Client: A helix of my target, a type II toxin-antitoxin system RelE/ParE family toxin, carries a phenylalanine that meets both CDR1 and CDR2 of my nanobody. What surrounds it?

The target is: MQRWKIAFYENEDGNYPVQDYLFDGKNETDFIVIFNVIQRLSRIGQYLLDTNMAKRLGGDLYELRKNRHRIIYAQDGDRFILLSAFLKKTQKTPTKELIRAKKHLEKYRKTGKCLEFNIPDSR

The starting binder is: DVQLVESGGGSVQAGGSLRLSCAASGKTISAYLVGWFRQAPGKEREGVAAGLLIFGTTYYADSVKGRFTVSLDNAENTVYLQMNSLKPEDTALYYCAASRRFFDDNLLPSNYNYWGQGTQVTVSS

Folding the sequences together gives this model.
Amino acid sequence: MQRWKIAFYENEDGNYPVQDYLFDGKNETDFIVIFNVIQRLSRIGQYLLDTNMAKRLGGDLYELRKNRHRIIYAQDGDRFILLSAFLKKTQKTPTKELIRAKKHLEKYRKTGKCLEFNIPDSR
Amino acid sequence: DVQLVESGGGSVQAGGSLRLSCAASGKTISAYLVGWFRQAPGKEREGVAAGLLIFGTTYYADSVKGRFTVSLDNAENTVYLQMNSLKPEDTALYYCAASRRFFDDNLLPSNYNYWGQGTQVTVSS
């Protein structure tokens, strides 16, 4: 049975921008609901795009969505790499967030650096 | 800031079982990486078990795998360590700890920011 690995992109300073976003005190009350969407991505993969919890952004980029939280991700084989996160201010994903996510993806492809977060199989 | 209080320690014969509790207040513990640590006299504190428990993600030291289980009662804001098949080597002061992130090594004590006072577990031969 296929399951999908989840990984956090690691920047050049050794930090994890999406993890930092999720654990930021400003987002603490929404932590569980955001992580539930990440867990669902791990369970059903890109079938999540058939729901309101994910959206194609173009190119190799996709977006997880819950309330006003947005997480931009890409697929790398059986792994989803979480690249950047932000709080939605407008209906469209801002161009600067797309540029940031593309830069993070490019760096990930060169370094391979990430922190995998393994979610147990549900049987 | 989250506050942690351990309970459930005591004395037990080898082969017995105990369940430790870590009651959290001030914050919802399910949003934290939670770890159980132990320190025997004259030894360094070592990681026993940890997890981001609302999602079922767990980590165990090899010495306790199959014997110890960490779990969450989210309604009571409490984390448990179920300890089965106890051995004299498990005798230690047990601590729960919490962190607002996870790491490559989730059993490393220096990675945790919030700590309880500890509860004593004594396993006699």

Consultant: That is target Phe31, numbering each chain sequentially rather than by an antibody scheme. Target Phe23, Ile32, Phe35 and Phe117 add hydrophobic surface, while Gln19, Asp20 and Glu28 offer polar partners. All structures and outcomes here come from computation, and none from measurement. Each round is compared with the template, the best design so far.

Client: The first replacement is A31I in CDR1, where binder Ala31 rests against target Phe31. What happens?

Consultant: Predicted affinity is much lower, so the template stays. The variant has no reliable pose from which to read contacts. Perhaps a branched side chain is too bulky where a methyl group meets the ring.

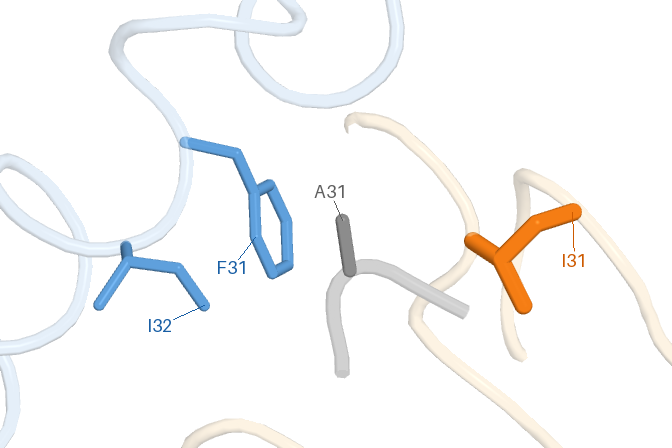
A31I laid onto the template's pose, with the old side chain gray, the new one orange, and target Phe31 and Ile32 blue. In every panel, a dashed line is a polar contact in that particular model; the text follows the consensus of the predictions, so the two can differ.

Client: What about K27F with R101V? Binder Lys27 in CDR1 forms a salt bridge with target Glu28. Binder Arg101 in CDR3 forms one with target Asp20 and hydrogen-bonds to Gln19.

Consultant: Computed binding goes down sharply, and no dependable pose emerges. Removing positive charges opposite acidic residues is a plausible cause, but this round cannot divide the blame.

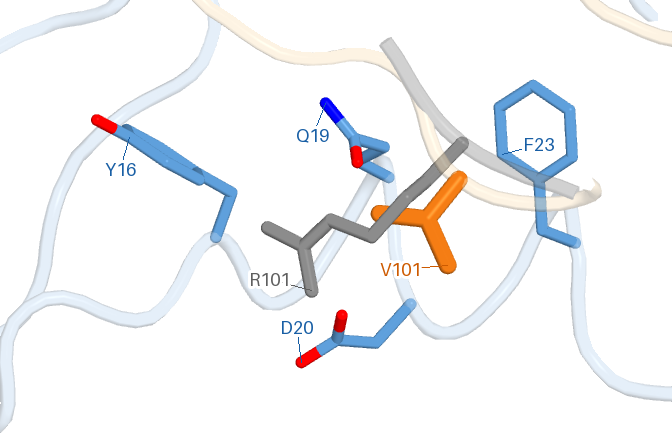
R101V superimposed on the template's pose, near target Tyr16, Gln19, Asp20 and Phe23.

Client: Binder Tyr32 in CDR1 hydrogen-bonds to target Glu28. How does Y32K fare?

Consultant: It is expected to reduce affinity. The binder cannot be placed with confidence, so there is no evidence of a new salt bridge. The rigid ring may position a polar group better than flexible lysine does.

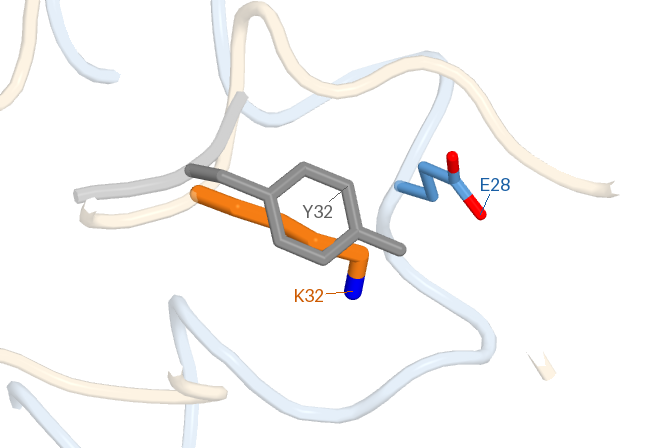
Y32K beside target Glu28.

Client: And R100Q? Binder Arg100 in CDR3 hydrogen-bonds to the backbone of target Phe23 and lies against Phe23 and Glu28.

Consultant: Predicted binding is reduced. Glutamine only grazes target Phe23. Elsewhere, binder Phe102 gains packing with target Gln19, while binder Thr57 leaves target Phe117. The shorter, neutral side chain probably cannot reproduce arginine's reach to the backbone.

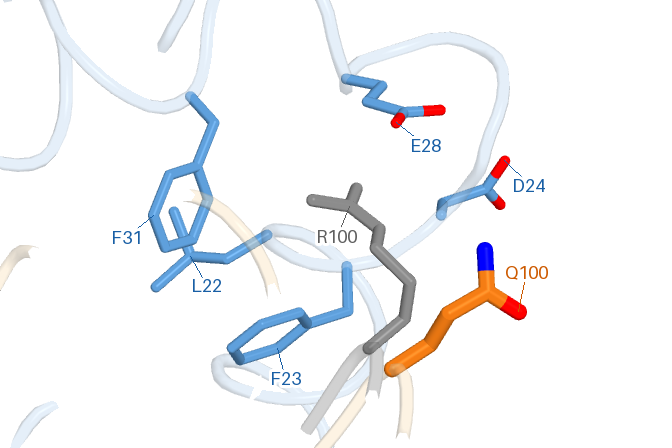
R100Q with target Leu22, Phe23, Asp24, Glu28 and Phe31.

Client: Suppose G56F comes with R101N. Binder Gly56 in CDR2 just brushes target Pro120, and binder Arg101 engages target Gln19 and Asp20.

Consultant: The pair is strongly disfavored by the calculation and yields no trustworthy pose. Asparagine lacks arginine's charge and length, and a ring in place of glycine could strain the loop. Either might be responsible.

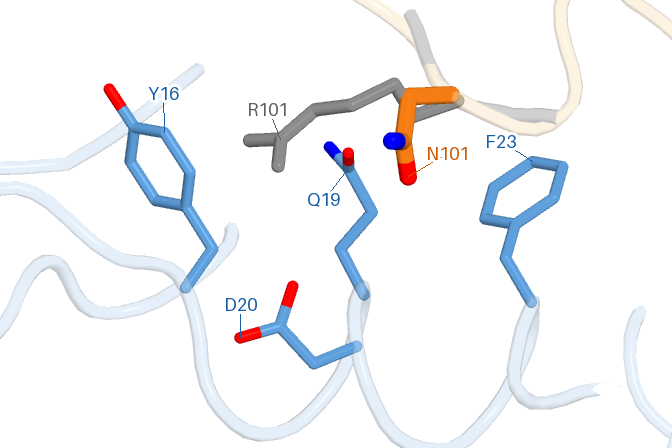
R101N overlaid on the template's pose, with target Tyr16, Gln19, Asp20 and Phe23.

Client: Binder Phe55 in CDR2 sits against target Ile32, Phe35 and Asn36. What does F55I do?

Consultant: Predicted binding is essentially unchanged, and the template keeps phenylalanine. Isoleucine contacts target Phe35 and Phe117. Binder Leu52 loses target Phe117, binder Thr57 its hydrogen bond to the target Asn118 backbone, and binder Arg101 its salt bridge. The new hydrophobic packing may offset those losses.

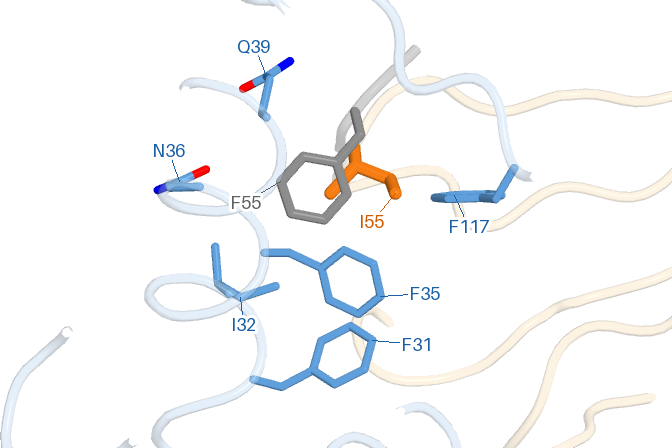
F55I among target Ile32, Phe35, Asn36 and Phe117.

Client: How about Y32V with F103I? Binder Tyr32 bonds to target Glu28, and binder Phe103 in CDR3 scarcely reaches target Leu115.

Consultant: Predicted affinity is far lower, with the pose left uncertain. Valine, like lysine earlier, removes tyrosine's ring and hydroxyl, which may matter, although F103I could contribute too.

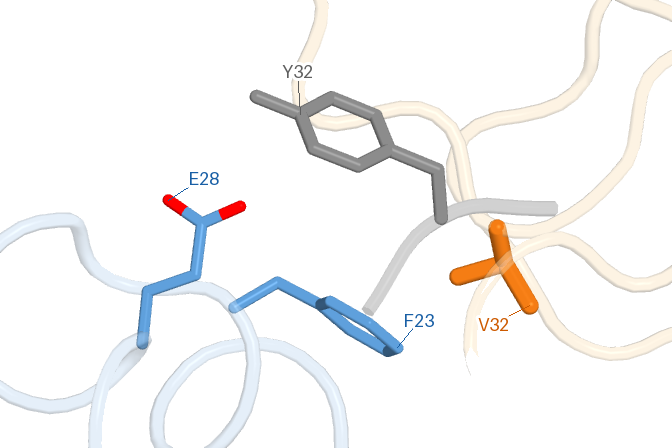
Y32V near target Phe23 and Glu28.

Client: Binder Leu33 in CDR1 has no persistent contact with the target. What follows from L33V?

Consultant: Computed binding goes up, and this variant becomes the template. Valine makes no lasting contact either. Binder Phe55 gains target Gln39, while binder Arg101 loses its hydrogen bond to target Gln19. These contacts do not clearly explain the gain; a smaller side chain might let the loops settle differently.

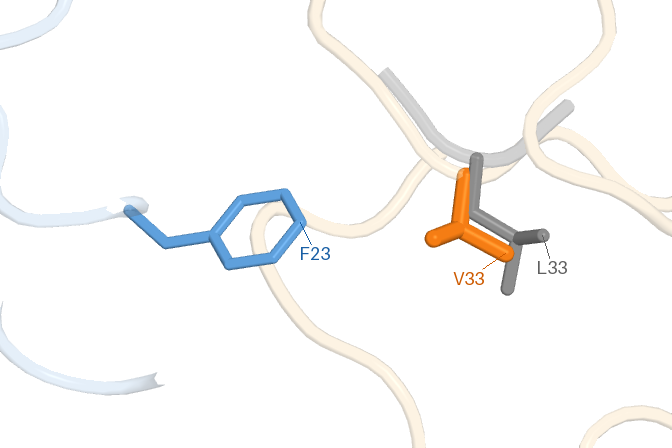
L33V with target Phe23.

Client: And S99V with N106L? Both binder residues lie in CDR3, and neither touches the target consistently.

Consultant: Together they are expected to enhance affinity, so both join L33V in the template. Neither new side chain engages the target steadily, but binder Phe55 now meets target Gln2 and Ile38, with a backbone hydrogen bond to Gln2, and leaves Ile32 and Asn36. Binder Thr57 loses its bond to the target Asn118 backbone. I suspect an indirect effect on loop shape, which cannot be assigned to either replacement alone.

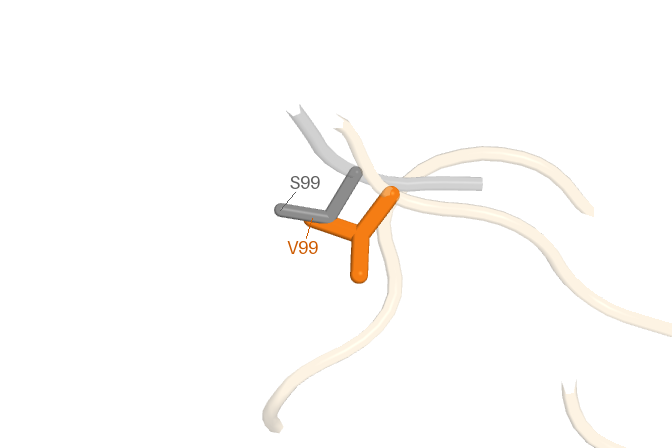
S99V, with no target residue near enough to draw.

Client: In this template, binder Arg100 still lies against target Phe23 and bonds to its backbone. What about R100F?

Consultant: Predicted binding is greatly reduced. The ring contacts target Phe23, Asp24, Glu28 and Phe31, and binder Arg101 regains its bond to target Gln19. However, binder Phe55 and Tyr59 lose packing with target Gln2 and Ile119, respectively. As with glutamine, the hydrogen bond to target Phe23 disappears, and a nonpolar ring beside acidic residues is probably poor compensation.

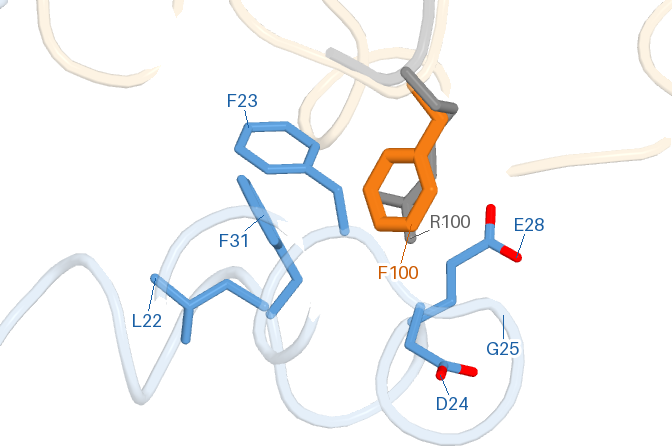
R100F among target Phe23, Asp24, Glu28 and Phe31.

Client: Binder Thr57 in CDR2 now leans on target Asn118. How does T57I compare?

Consultant: Computed binding stays about level, so threonine remains. Isoleucine reaches target Phe35 and Ile119, and binder Phe102 picks up target Phe8. Binder Phe55 returns to target Ile32 and Asn36, giving up Gln2 and Ile38. It looks like an even exchange.

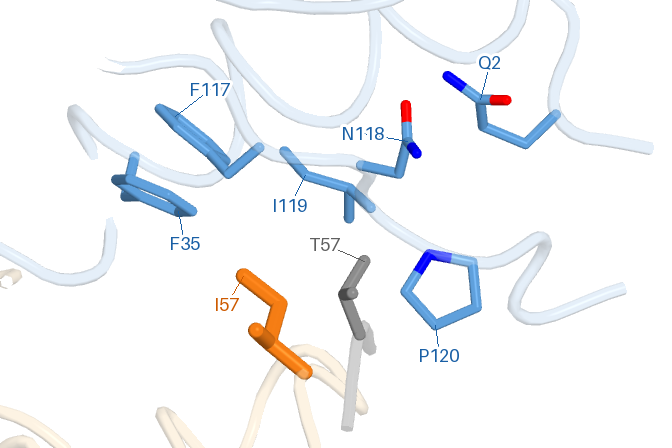
T57I near target Phe35, Phe117, Asn118 and Ile119.

Client: What about R101L alone? Binder Arg101 rests on target Gln19 and pairs with Asp20.

Consultant: The calculation disfavors it heavily and finds no convincing pose. Leucine, like valine and asparagine, lacks the long, charged side chain that seems to suit this polar patch. The salt bridge may not be the whole explanation, since F55I loses it with little net effect.

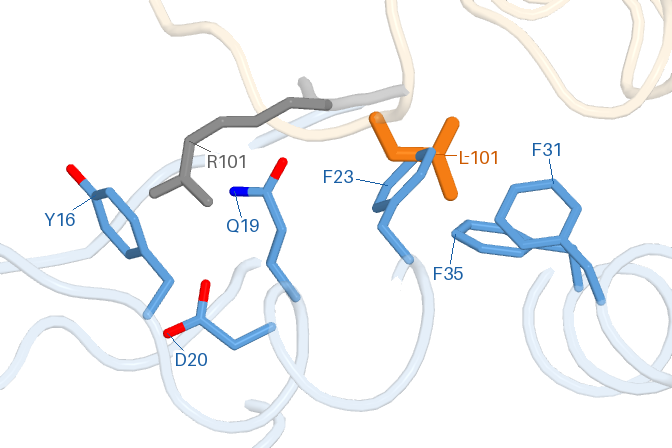
R101L placed on the template's pose, near target Tyr16, Gln19, Asp20 and Phe23.

Client: And T57D with R101L? Binder Thr57 touches target Asn118, while binder Arg101 meets target Gln19 and Asp20.

Consultant: Predicted affinity is much lower, and the binder's placement is unresolved. R101L suffices for a large drop, so this says little about the aspartate.

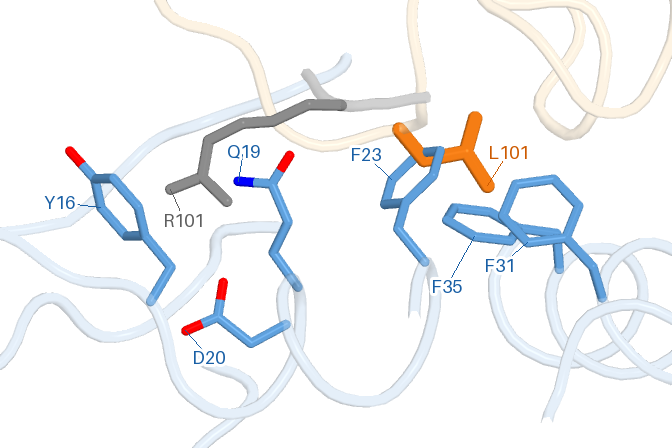
R101L from the paired variant, laid onto the template's pose beside target Gln19, Asp20 and Phe23.

Client: What comes of A31P with R100T? Binder Ala31 contacts target Phe31, and binder Arg100 holds the backbone of target Phe23.

Consultant: Computed binding goes down steeply. The pose shifts, with proline still against target Phe31 but threonine hardly reaching Phe23. Binder Phe55 loses target Gln2 and Ile38, while binder Thr57 recovers its bond to the target Asn118 backbone. Losing arginine's hydrogen bond fits the other replacements there, though proline may also distort CDR1.

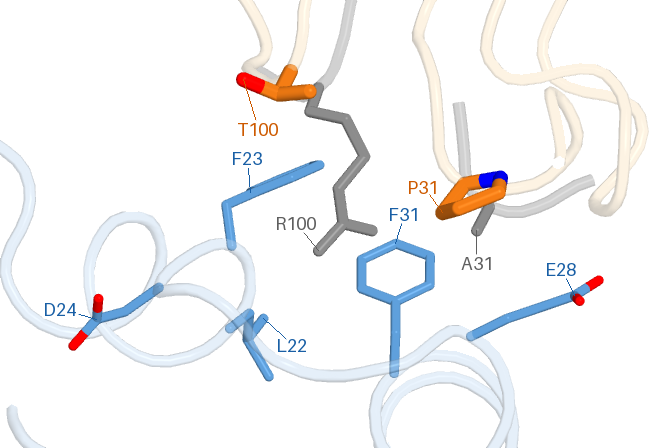
R100T and A31P with target Phe23, Asp24, Glu28 and Phe31.

Client: How about I54L with R101L? Binder Ile54 in CDR2 nestles against target Phe31, Ile32 and Phe35, and binder Arg101 against target Gln19 and Asp20.

Consultant: This pair is expected to reduce affinity greatly, and no credible pose results. R101L could account for that, leaving the effect of I54L unknown.

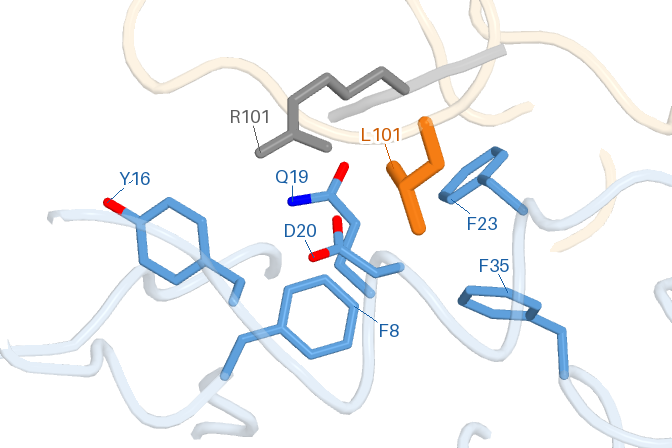
R101L from the variant with I54L, overlaid on the template's pose near target Phe8, Gln19, Asp20 and Phe23.

Client: Which design comes out best overall?

Consultant: The one carrying L33V, S99V and N106L. Its predicted affinity is much higher than the starting binder's, with moderate confidence in the modelled interface.

Its sequence is: DVQLVESGGGSVQAGGSLRLSCAASGKTISAYVVGWFRQAPGKEREGVAAGLLIFGTTYYADSVKGRFTVSLDNAENTVYLQMNSLKPEDTALYYCAAVRRFFDDLLLPSNYNYWGQGTQVTVSS

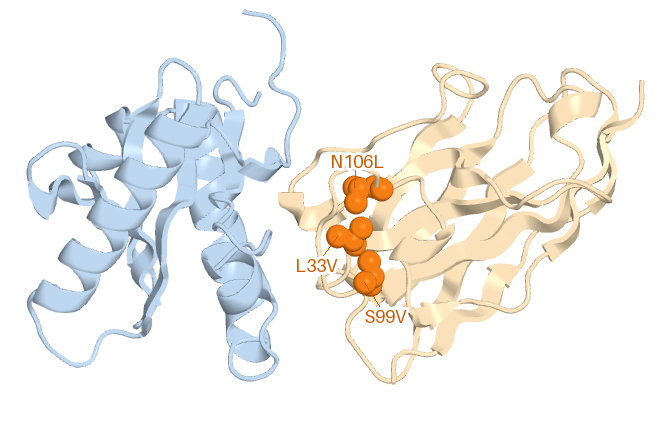
The whole final complex, with the target pale blue, the binder pale orange, and the side chains changed by L33V, S99V and N106L as orange spheres.

Client: So what does this target want from a binder?

Consultant: The predictions favor hydrophobic packing bordered by long, positive side chains. The clearest preferences are for binder Arg100, at the backbone of target Phe23, and binder Arg101, at target Gln19 and Asp20. Binder Lys27 pairs with target Glu28, and binder Phe102 covers target Leu115 and Phe117, though no round isolates either.

In CDR2, binder Leu52, Ile54 and Phe55 supply nonpolar side chains around target Phe31 and Phe35, and binder Tyr59 meets target Ile119. Binder positions 55 and 57 each accept isoleucine without predicted gain. In CDR1, the calculation prefers small Ala31 to isoleucine and Tyr32 to lysine, although that tyrosine's hydrogen bond is absent from the final interface.

The predictions argue against removing either arginine, even for a ring that touches more of the target, or adding bulk opposite target Phe31. They favor keeping those contacts, with binder Val33 and the Val99 and Leu106 pair as likely indirect support for the loops.